# Antibody Fv edits against a DUF3842 family protein

The target is a DUF3842 family protein.

Target sequence: MLKIAVIDGQGGGIGSYIIKSLREAFGDKIEILALGTNAAATANMMKCKANKGASGENAIIWNVKKVDLILGPLSILVSNGMMGELTSKMAEAIGSSPARKILLPINQEGIDIIGFIKEPLPHLVEKLILHIKEEFNV

Starting Fv, with VH and VL each numbered sequentially: VH: QVQLQQSGPELVKPGASVKISCKASGYTFPRYSMNWVKQRPGQGLEWIGRILPSRGIINYSEKFKGKATLTADKSSSTAYMHLSSLTSVDSAVYFCARIDAGYNYEEDRAYWGQGTSVTVSS VL: DILLTQSPAILSVSPGERVSLSCRASQSVKSVVHWYQQRTNGSPRPLIKYASILESGIPSRFSGSGSGTDFTLNINSVESEDIADYFCQQGWHFPYTFGAGTKLELK

This is the structural model for those sequences.
Amino acid sequence: MLKIAVIDGQGGGIGSYIIKSLREAFGDKIEILALGTNAAATANMMKCKANKGASGENAIIWNVKKVDLILGPLSILVSNGMMGELTSKMAEAIGSSPARKILLPINQEGIDIIGFIKEPLPHLVEKLILHIKEEFNV
Amino acid sequence: QVQLQQSGPELVKPGASVKISCKASGYTFPRYSMNWVKQRPGQGLEWIGRILPSRGIINYSEKFKGKATLTADKSSSTAYMHLSSLTSVDSAVYFCARIDAGYNYEEDRAYWGQGTSVTVSS
Amino acid sequence: DILLTQSPAILSVSPGERVSLSCRASQSVKSVVHWYQQRTNGSPRPLIKYASILESGIPSRFSGSGSGTDFTLNINSVESEDIADYFCQQGWHFPYTFGAGTKLELK
Repeated sequence: MLKIAVIDGQGGGIGSYIIKSLREAFGDKIEILALGTNAAATANMMKCKANKGASGENAIIWNVKKVDLILGPLSILVSNGMMGELTSKMAEAIGSSPARKILLPINQEGIDIIGFIKEPLPHLVEKLILHIKEEFNV
Repeated sequence: QVQLQQSGPELVKPGASVKISCKASGYTFPRYSMNWVKQRPGQGLEWIGRILPSRGIINYSEKFKGKATLTADKSSSTAYMHLSSLTSVDSAVYFCARIDAGYNYEEDRAYWGQGTSVTVSS
Repeated sequence: DILLTQSPAILSVSPGERVSLSCRASQSVKSVVHWYQQRTNGSPRPLIKYASILESGIPSRFSGSGSGTDFTLNINSVESEDIADYFCQQGWHFPYTFGAGTKLELK
């Protein structure tokens, strides 16, 4: 069974939308671990039918080693991202994980990506689902 | 530039087999699925299946299971479709196409081969 | 399998007219509908991806809209070079499926 970590902070809005879309597309064929930088983000993601949730630095560092796929906003790789909620240790652990990472570049202050065309979140998440279907045959 | 170059026309007898090639250039071939599509004269398009060379994943439309076999050679960036036990209903133009989602907008474009005509005649 | 129903089957128009081609899916395919133009003896030419995004190099008179089950391709002012068959394709569910097409004729 494909194990997916969805990582988010602040209000968990992006992570919640990802989880809602994953559950709609794949039902119970996938296992979703909601990992929030804070308890509110985790709680909001859990409402979208993640299987398990945990919050905080140690939870993120511990669990990103144990999943096949990491999803979330690009800021989860940025030290002090999400208004400081994403610690350097979190970013290092996520980046060093052997898991496949498929990230959405929609909430990243201070970072510009040359050659990137901004798309609405629903379109980005539809493409995310398509890539998961293709790469993991689910 | 991305190009999909297909093998030439085939004229075959009923019961024979044919193997169509599709040579890709201009992108990282194993990273994207290669799709195959059938079009009979004056008819619409039918999806046959796809192969993702990097993971060895193959999906077939139910109608084409047992008829089509998809393979790929990563070293030559070439996809193949083998059609077996040919009959008149297999007479068509067959396309290869890269039509799946890409990772960025440059890669998120559709590309089609020129088509390979297969004619099954007595 | 997802059935895509295109209407009308044949559309006759005068140059400069605005046309709308319909594609209806038997169940939701989100926004993952692509539109193709195919001229006689040609390969499918991509026009619109993800319901509404214009492919590179396609004239701005083409546009698309829709999500879920109902999709539309618009040609704002038809030109003689637009005479072709037009197909929709869904890419949300395997197997991918195509509509039967709309033939655009100049009249």

All structures and binding changes here are computational predictions, unconfirmed by measurement.

## 1. VH Glu107Thr

It would seem that VH Glu107Thr lowers predicted affinity for the target. Neither side chain at this CDR-H3 position makes lasting contact with it. Nearby, the VH Gly102 backbone gains a hydrogen bond to target Glu134 and VH Tyr105 gains one to target His123, but VH Glu106 approaches target Glu119. Repulsion between those acids may outweigh the new bonds. The starting design remains the current lead.

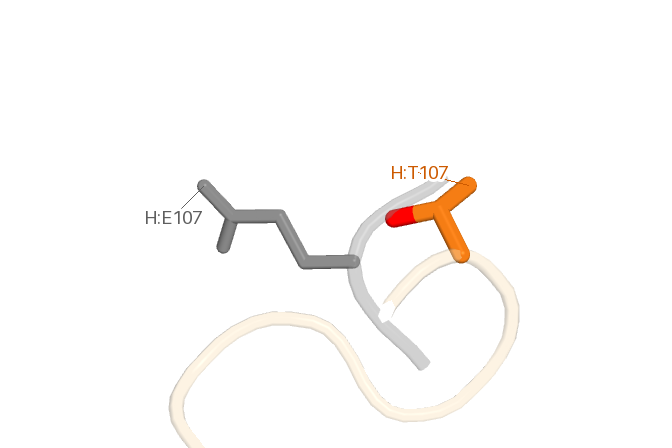
VH Glu107Thr, with the old side chain gray and the new one orange; target residues, blue in close-ups, are too distant to appear. In every panel, a dashed line is a polar contact in that particular model; the text counts only contacts that most of the models share.

## 2. VH Asp100Val

When introduced into this binder, VH Asp100Val is predicted to improve binding. The CDR-H3 aspartate lies against target Glu134, bringing negative charges together, whereas valine is neutral and makes no persistent target contact. Relief of that repulsion probably explains the gain.

VH Tyr103 leaves target His131 to hydrogen-bond with target Glu134, and VH Arg50 bonds to the backbone of target Lys133, while VH Ile57 and Asn59 lose hold of target Asn137. This mutant becomes the current lead.

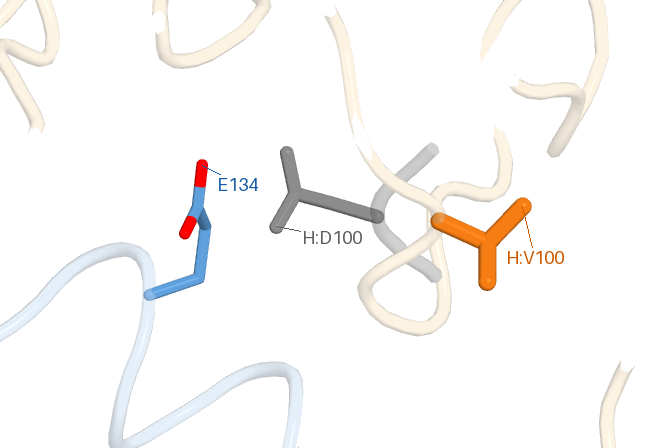
VH Asp100Val beside target Glu134.

## 3. VH Ala101Asp

For VH Ala101Asp, the prediction is a large regression from the current lead. This CDR-H3 alanine only grazes target Leu130, His131 and Glu134. The mutant cannot be placed reliably on the target, so its contacts are unknown. A larger, negative side chain plausibly fits poorly between a leucine and a glutamate. Alanine stays.

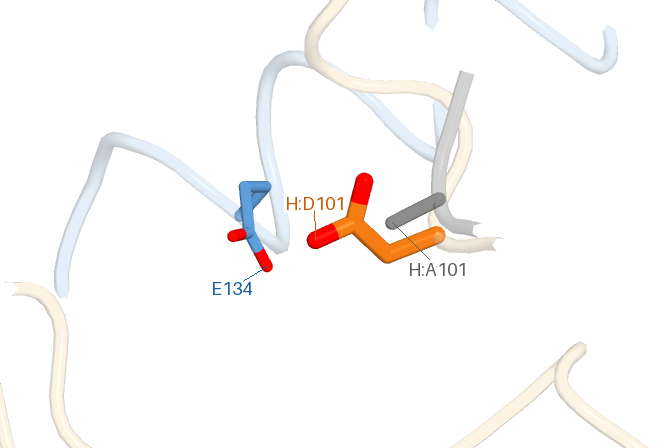
VH Ala101Asp laid onto the earlier design's pose, with target Glu134.

## 4. VL Gly91Tyr

The VL Gly91Tyr mutant is expected to bind about as well as the current lead. Like glycine, tyrosine at this CDR-L3 position only brushes target Leu130, so the ring appears to add little.

Elsewhere, VH Ala101 settles against target Leu130, and VH Tyr103 and the VH Gly102 backbone engage target His131, but VH Tyr103 loses its hydrogen bond to target Glu134. These shifts may cancel. The edit is not kept.

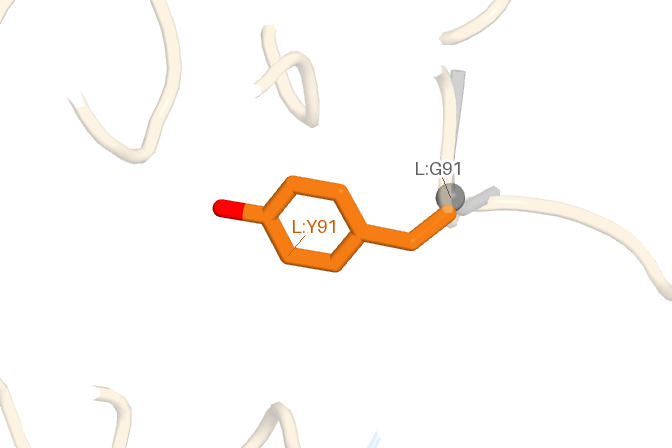
VL Gly91Tyr, with no target residue near enough to draw.

## 5. VH Ala110Glu

Following VH Ala110Glu, the complex is predicted to be more stable. Neither residue at this CDR-H3 position holds a contact with the target, and none changes elsewhere, so the contacts do not explain the gain. This mutant becomes the current lead, carrying VH Val100 and Glu110.

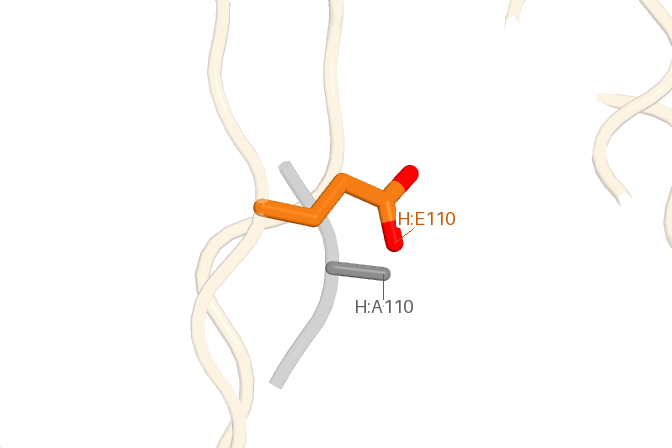
VH Ala110Glu, with no target residue in range.

## 6. VH Ala101Asp

It would seem that VH Ala101Asp, now alongside VH Glu110, leaves predicted affinity far lower. In the current lead, the alanine's methyl group rests against target Glu134. Aspartate again yields no dependable model of the complex. Extra bulk and a negative charge beside that glutamate remain the likely problems. The edit is dropped.

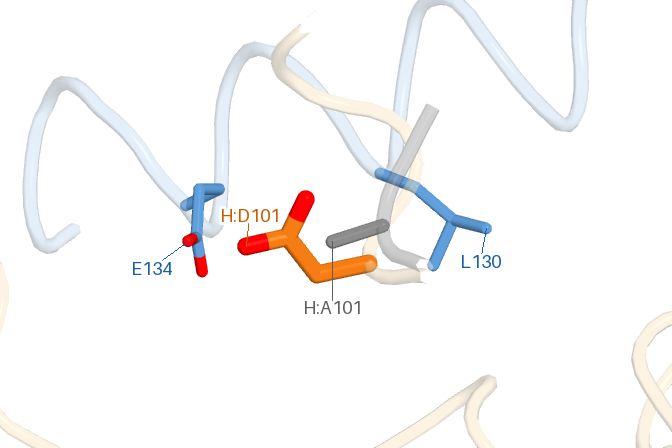
VH Ala101Asp laid onto the earlier design's pose, with target Leu130 and Glu134.

## 7. VH Tyr32Asn and VH Ala101His

Introduced together, VH Tyr32Asn and VH Ala101His are predicted to impair binding severely. VH position 32, in CDR-H1, skims target Glu134 before and after, and histidine lies against that glutamate as alanine does. However, VH Arg55 loses its salt bridge to target Glu135, and VL Tyr50 parts from target Leu130.

The bulky histidine may shift the interface, or removing the tyrosine may deprive the loops of support; this mutant cannot separate the two. Neither edit is kept.

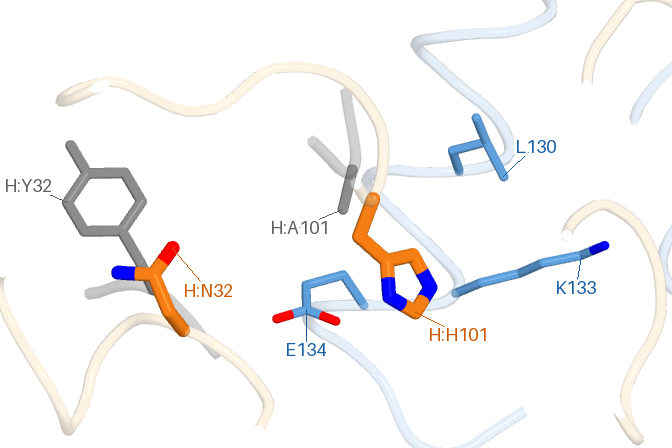
VH Ala101His and VH Tyr32Asn with target Leu130, Lys133 and Glu134.

## 8. VH Tyr103His

For VH Tyr103His, computed binding shows essentially no change from the current lead. The CDR-H3 tyrosine leans on target Glu134 and hydrogen-bonds to it, while the shorter histidine only just reaches target His131 and Glu134. VH Leu52 gains contact with that glutamate, which may compensate. Tyrosine stays.

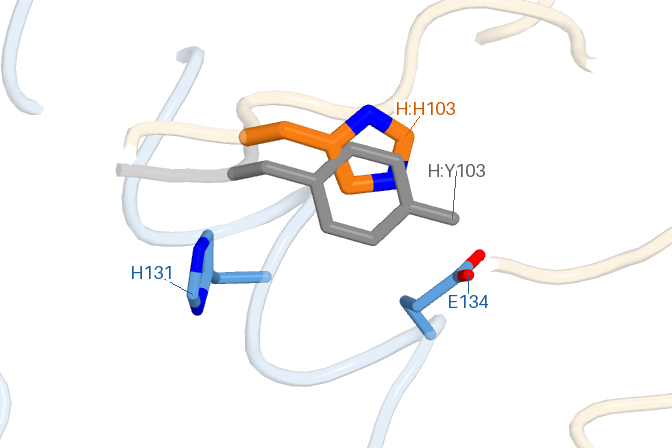
VH Tyr103His with target His131 and Glu134.

## 9. VH Ala101Arg

The VH Ala101Arg mutant is expected to bind less tightly than the current lead. Arginine keeps alanine's contact with target Glu134 and adds a salt bridge, yet VL Tyr50 loses contact with target Leu130.

Taken with the aspartate and histidine mutants, this suggests that the position has room only for a small side chain. A complementary charge may soften the cost of bulk without repaying it. The edit is dropped.

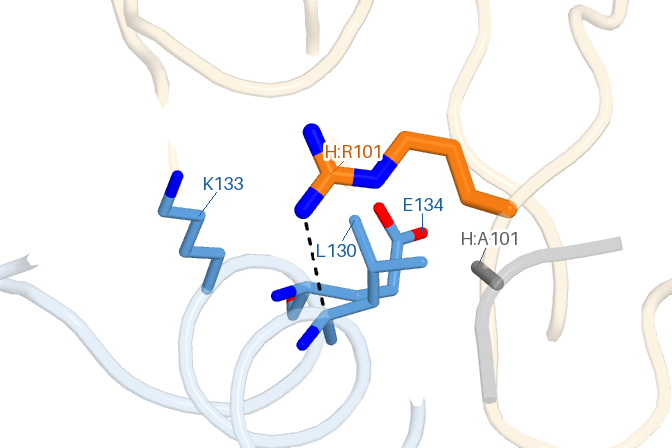
VH Ala101Arg with target Leu130, Lys133 and Glu134.

## 10. VH Glu106Lys and VL His93Tyr

Following VH Glu106Lys and VL His93Tyr, the modelled complex is more stable. VH position 106, in CDR-H3, makes no lasting target contact with either charge. In CDR-L3, tyrosine lightly touches target Glu24 and Ala25, where histidine has no regular partner.

The backbone hydrogen bond to target Lys133 passes from VL Trp92 to VL Gly91, and VL Phe94 closes against that lysine, while VL Tyr50 releases target Leu130. The gain could reflect this reseating of CDR-L3 or a better charge match with the glutamate-rich target helix, and neither edit can be credited alone. Both enter the current lead.

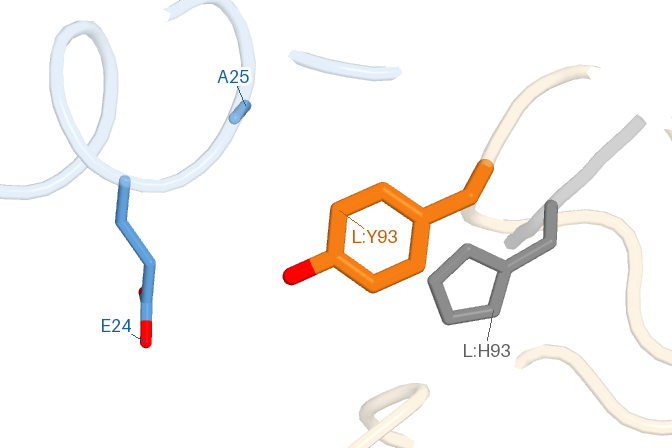
VL His93Tyr with target Glu24 and Ala25.

## 11. VH Gly102Leu

It would seem that VH Gly102Leu leaves computed affinity lower. The CDR-H3 glycine just grazes target Leu130, whereas leucine presses against target His131 and Glu134. In exchange, VH Leu52, Tyr103 and Tyr105 lose their respective contacts with target Glu135, His131 and Lys127. Leucine may displace better-placed neighbours, or the loop may need glycine's flexibility. Glycine stays.

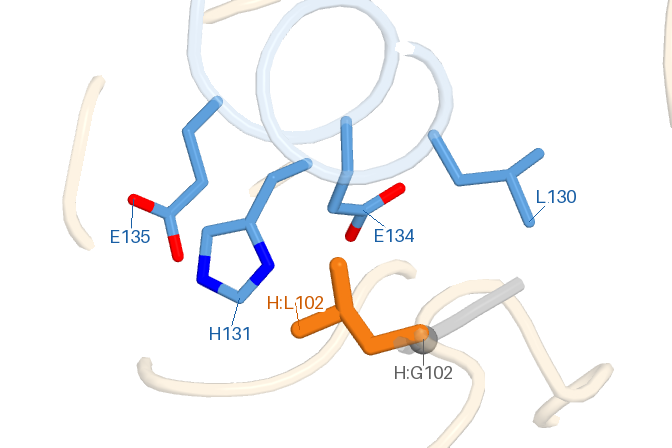
VH Gly102Leu with target Leu130, His131, Glu134 and Glu135.

## 12. VH Ser33Thr and VL Tyr96Arg

When introduced into this binder, VH Ser33Thr and VL Tyr96Arg greatly impair predicted binding. In CDR-H1, threonine preserves serine's hydrogen bond to target Glu134. In CDR-L3, tyrosine brushes target Lys133, while arginine finds no consistent target partner.

VL Gly91 and Phe94 let go of target Lys133, and the backbone hydrogen bond returns to VL Trp92. Arginine might repel the lysine, or threonine might crowd its surroundings, but the pair alone cannot assign the loss. Neither edit is kept.

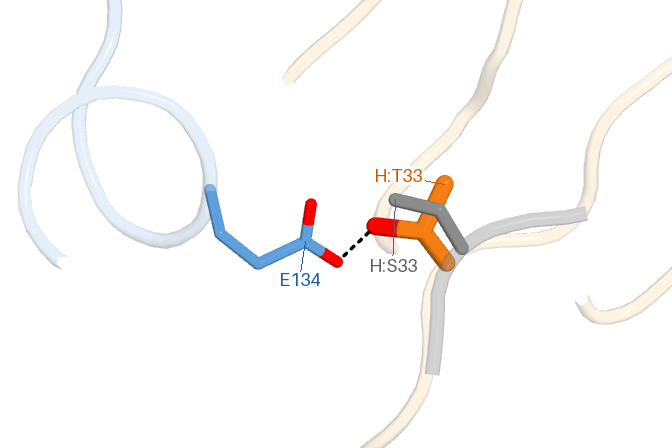
VH Ser33Thr with target Glu134.

## 13. VH Arg109Lys

For VH Arg109Lys, the prediction is a regression from the current lead. Both residues are positive, and neither engages the target steadily from this CDR-H3 position. The VL Trp92 backbone regains its hydrogen bond to target Lys133, which does not explain the loss. Arginine may help shape the loop, and it stays.

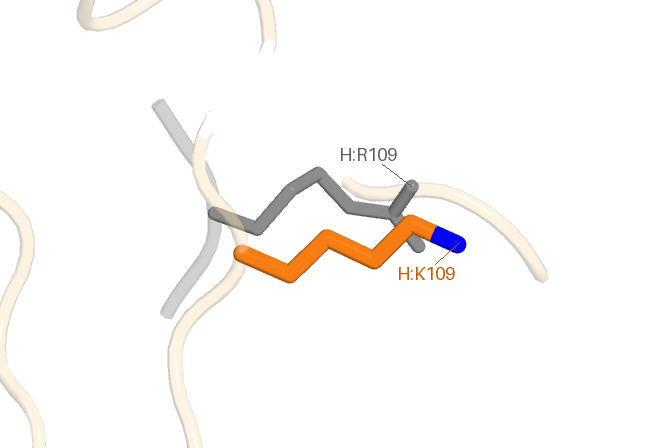
VH Arg109Lys, with no target residue close enough to show.

## 14. VH Ser33Thr

The VH Ser33Thr single mutant is expected to bind far less tightly than the current lead. The hydrogen bond to target Glu134 survives. VH Ile57 gains contact with target Asn137 and the VL Trp92 backbone bonds to target Lys133, but VH Tyr105 comes away from target Leu130.

Threonine's extra methyl group may be hard to accommodate, although the contacts hardly account for so large a drop. This edit is sufficient for a loss like that of mutant 12, leaving the effect of VL Tyr96Arg unresolved. Serine stays.

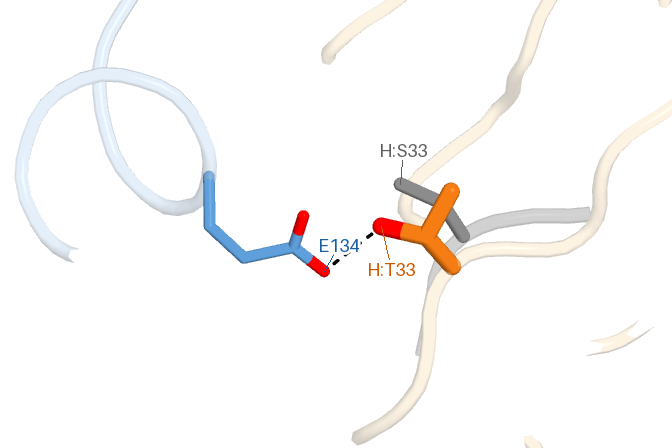
VH Ser33Thr on its own, with target Glu134.

## What the predictions favor

The best design is mutant 10, carrying VH Asp100Val, Glu106Lys and Ala110Glu with VL His93Tyr. It is predicted to bind far better than the starting Fv, with a confidently modelled interface.

Final sequence: VH: QVQLQQSGPELVKPGASVKISCKASGYTFPRYSMNWVKQRPGQGLEWIGRILPSRGIINYSEKFKGKATLTADKSSSTAYMHLSSLTSVDSAVYFCARIVAGYNYKEDREYWGQGTSVTVSS VL: DILLTQSPAILSVSPGERVSLSCRASQSVKSVVHWYQQRTNGSPRPLIKYASILESGIPSRFSGSGSGTDFTLNINSVESEDIADYFCQQGWYFPYTFGAGTKLELK

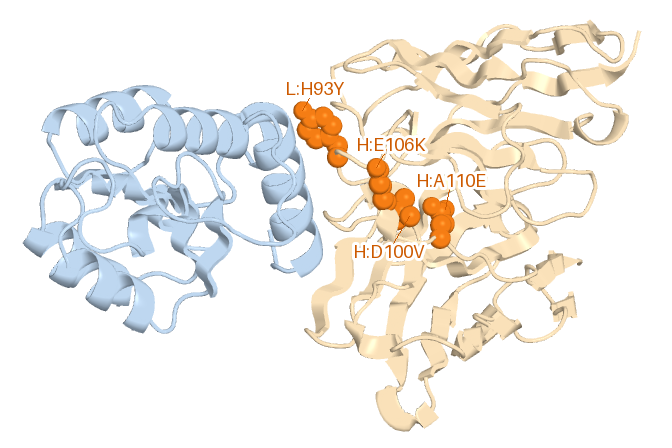
The whole final complex, with the target pale blue, the binder pale orange and side chains that differ from the start as orange spheres.

The predictions favor a binder that grips the target helix from Glu126 to Glu135. Its acidic end suits hydrogen-bond donors and well-placed positive charges: VH Ser33 and Arg50 meet target Glu134, and VH Arg55 pairs with target Glu135. Beside them, the aliphatic VH Leu52 and Ile57 cover target Glu135 and Phe136.

Aromatic and nonpolar side chains carry the middle. VH Tyr103 and Tyr105 span target Lys127, Leu130 and His131, while VL Trp92 lies across target Glu126, Ile129 and Leu130, sharing the last with VL Val32. VL Phe94 and the VL Gly91 backbone hold target Lys133. At the other end, the positive VL Lys30 pairs with target Glu24, and the small, polar VL Ser31 bonds to target Glu126.

Near target Glu134, the predictions favor neutral valine at VH 100 and the small VH Ser33, Ala101 and Gly102. Away from direct contact, they prefer VH Glu107, Arg109 and Glu110, plus VH Lys106 together with the peripheral VL Tyr93. They disfavor acids facing target Glu134 and added bulk at VH 33, 101 or 102, even when the larger side chain makes new contacts of its own.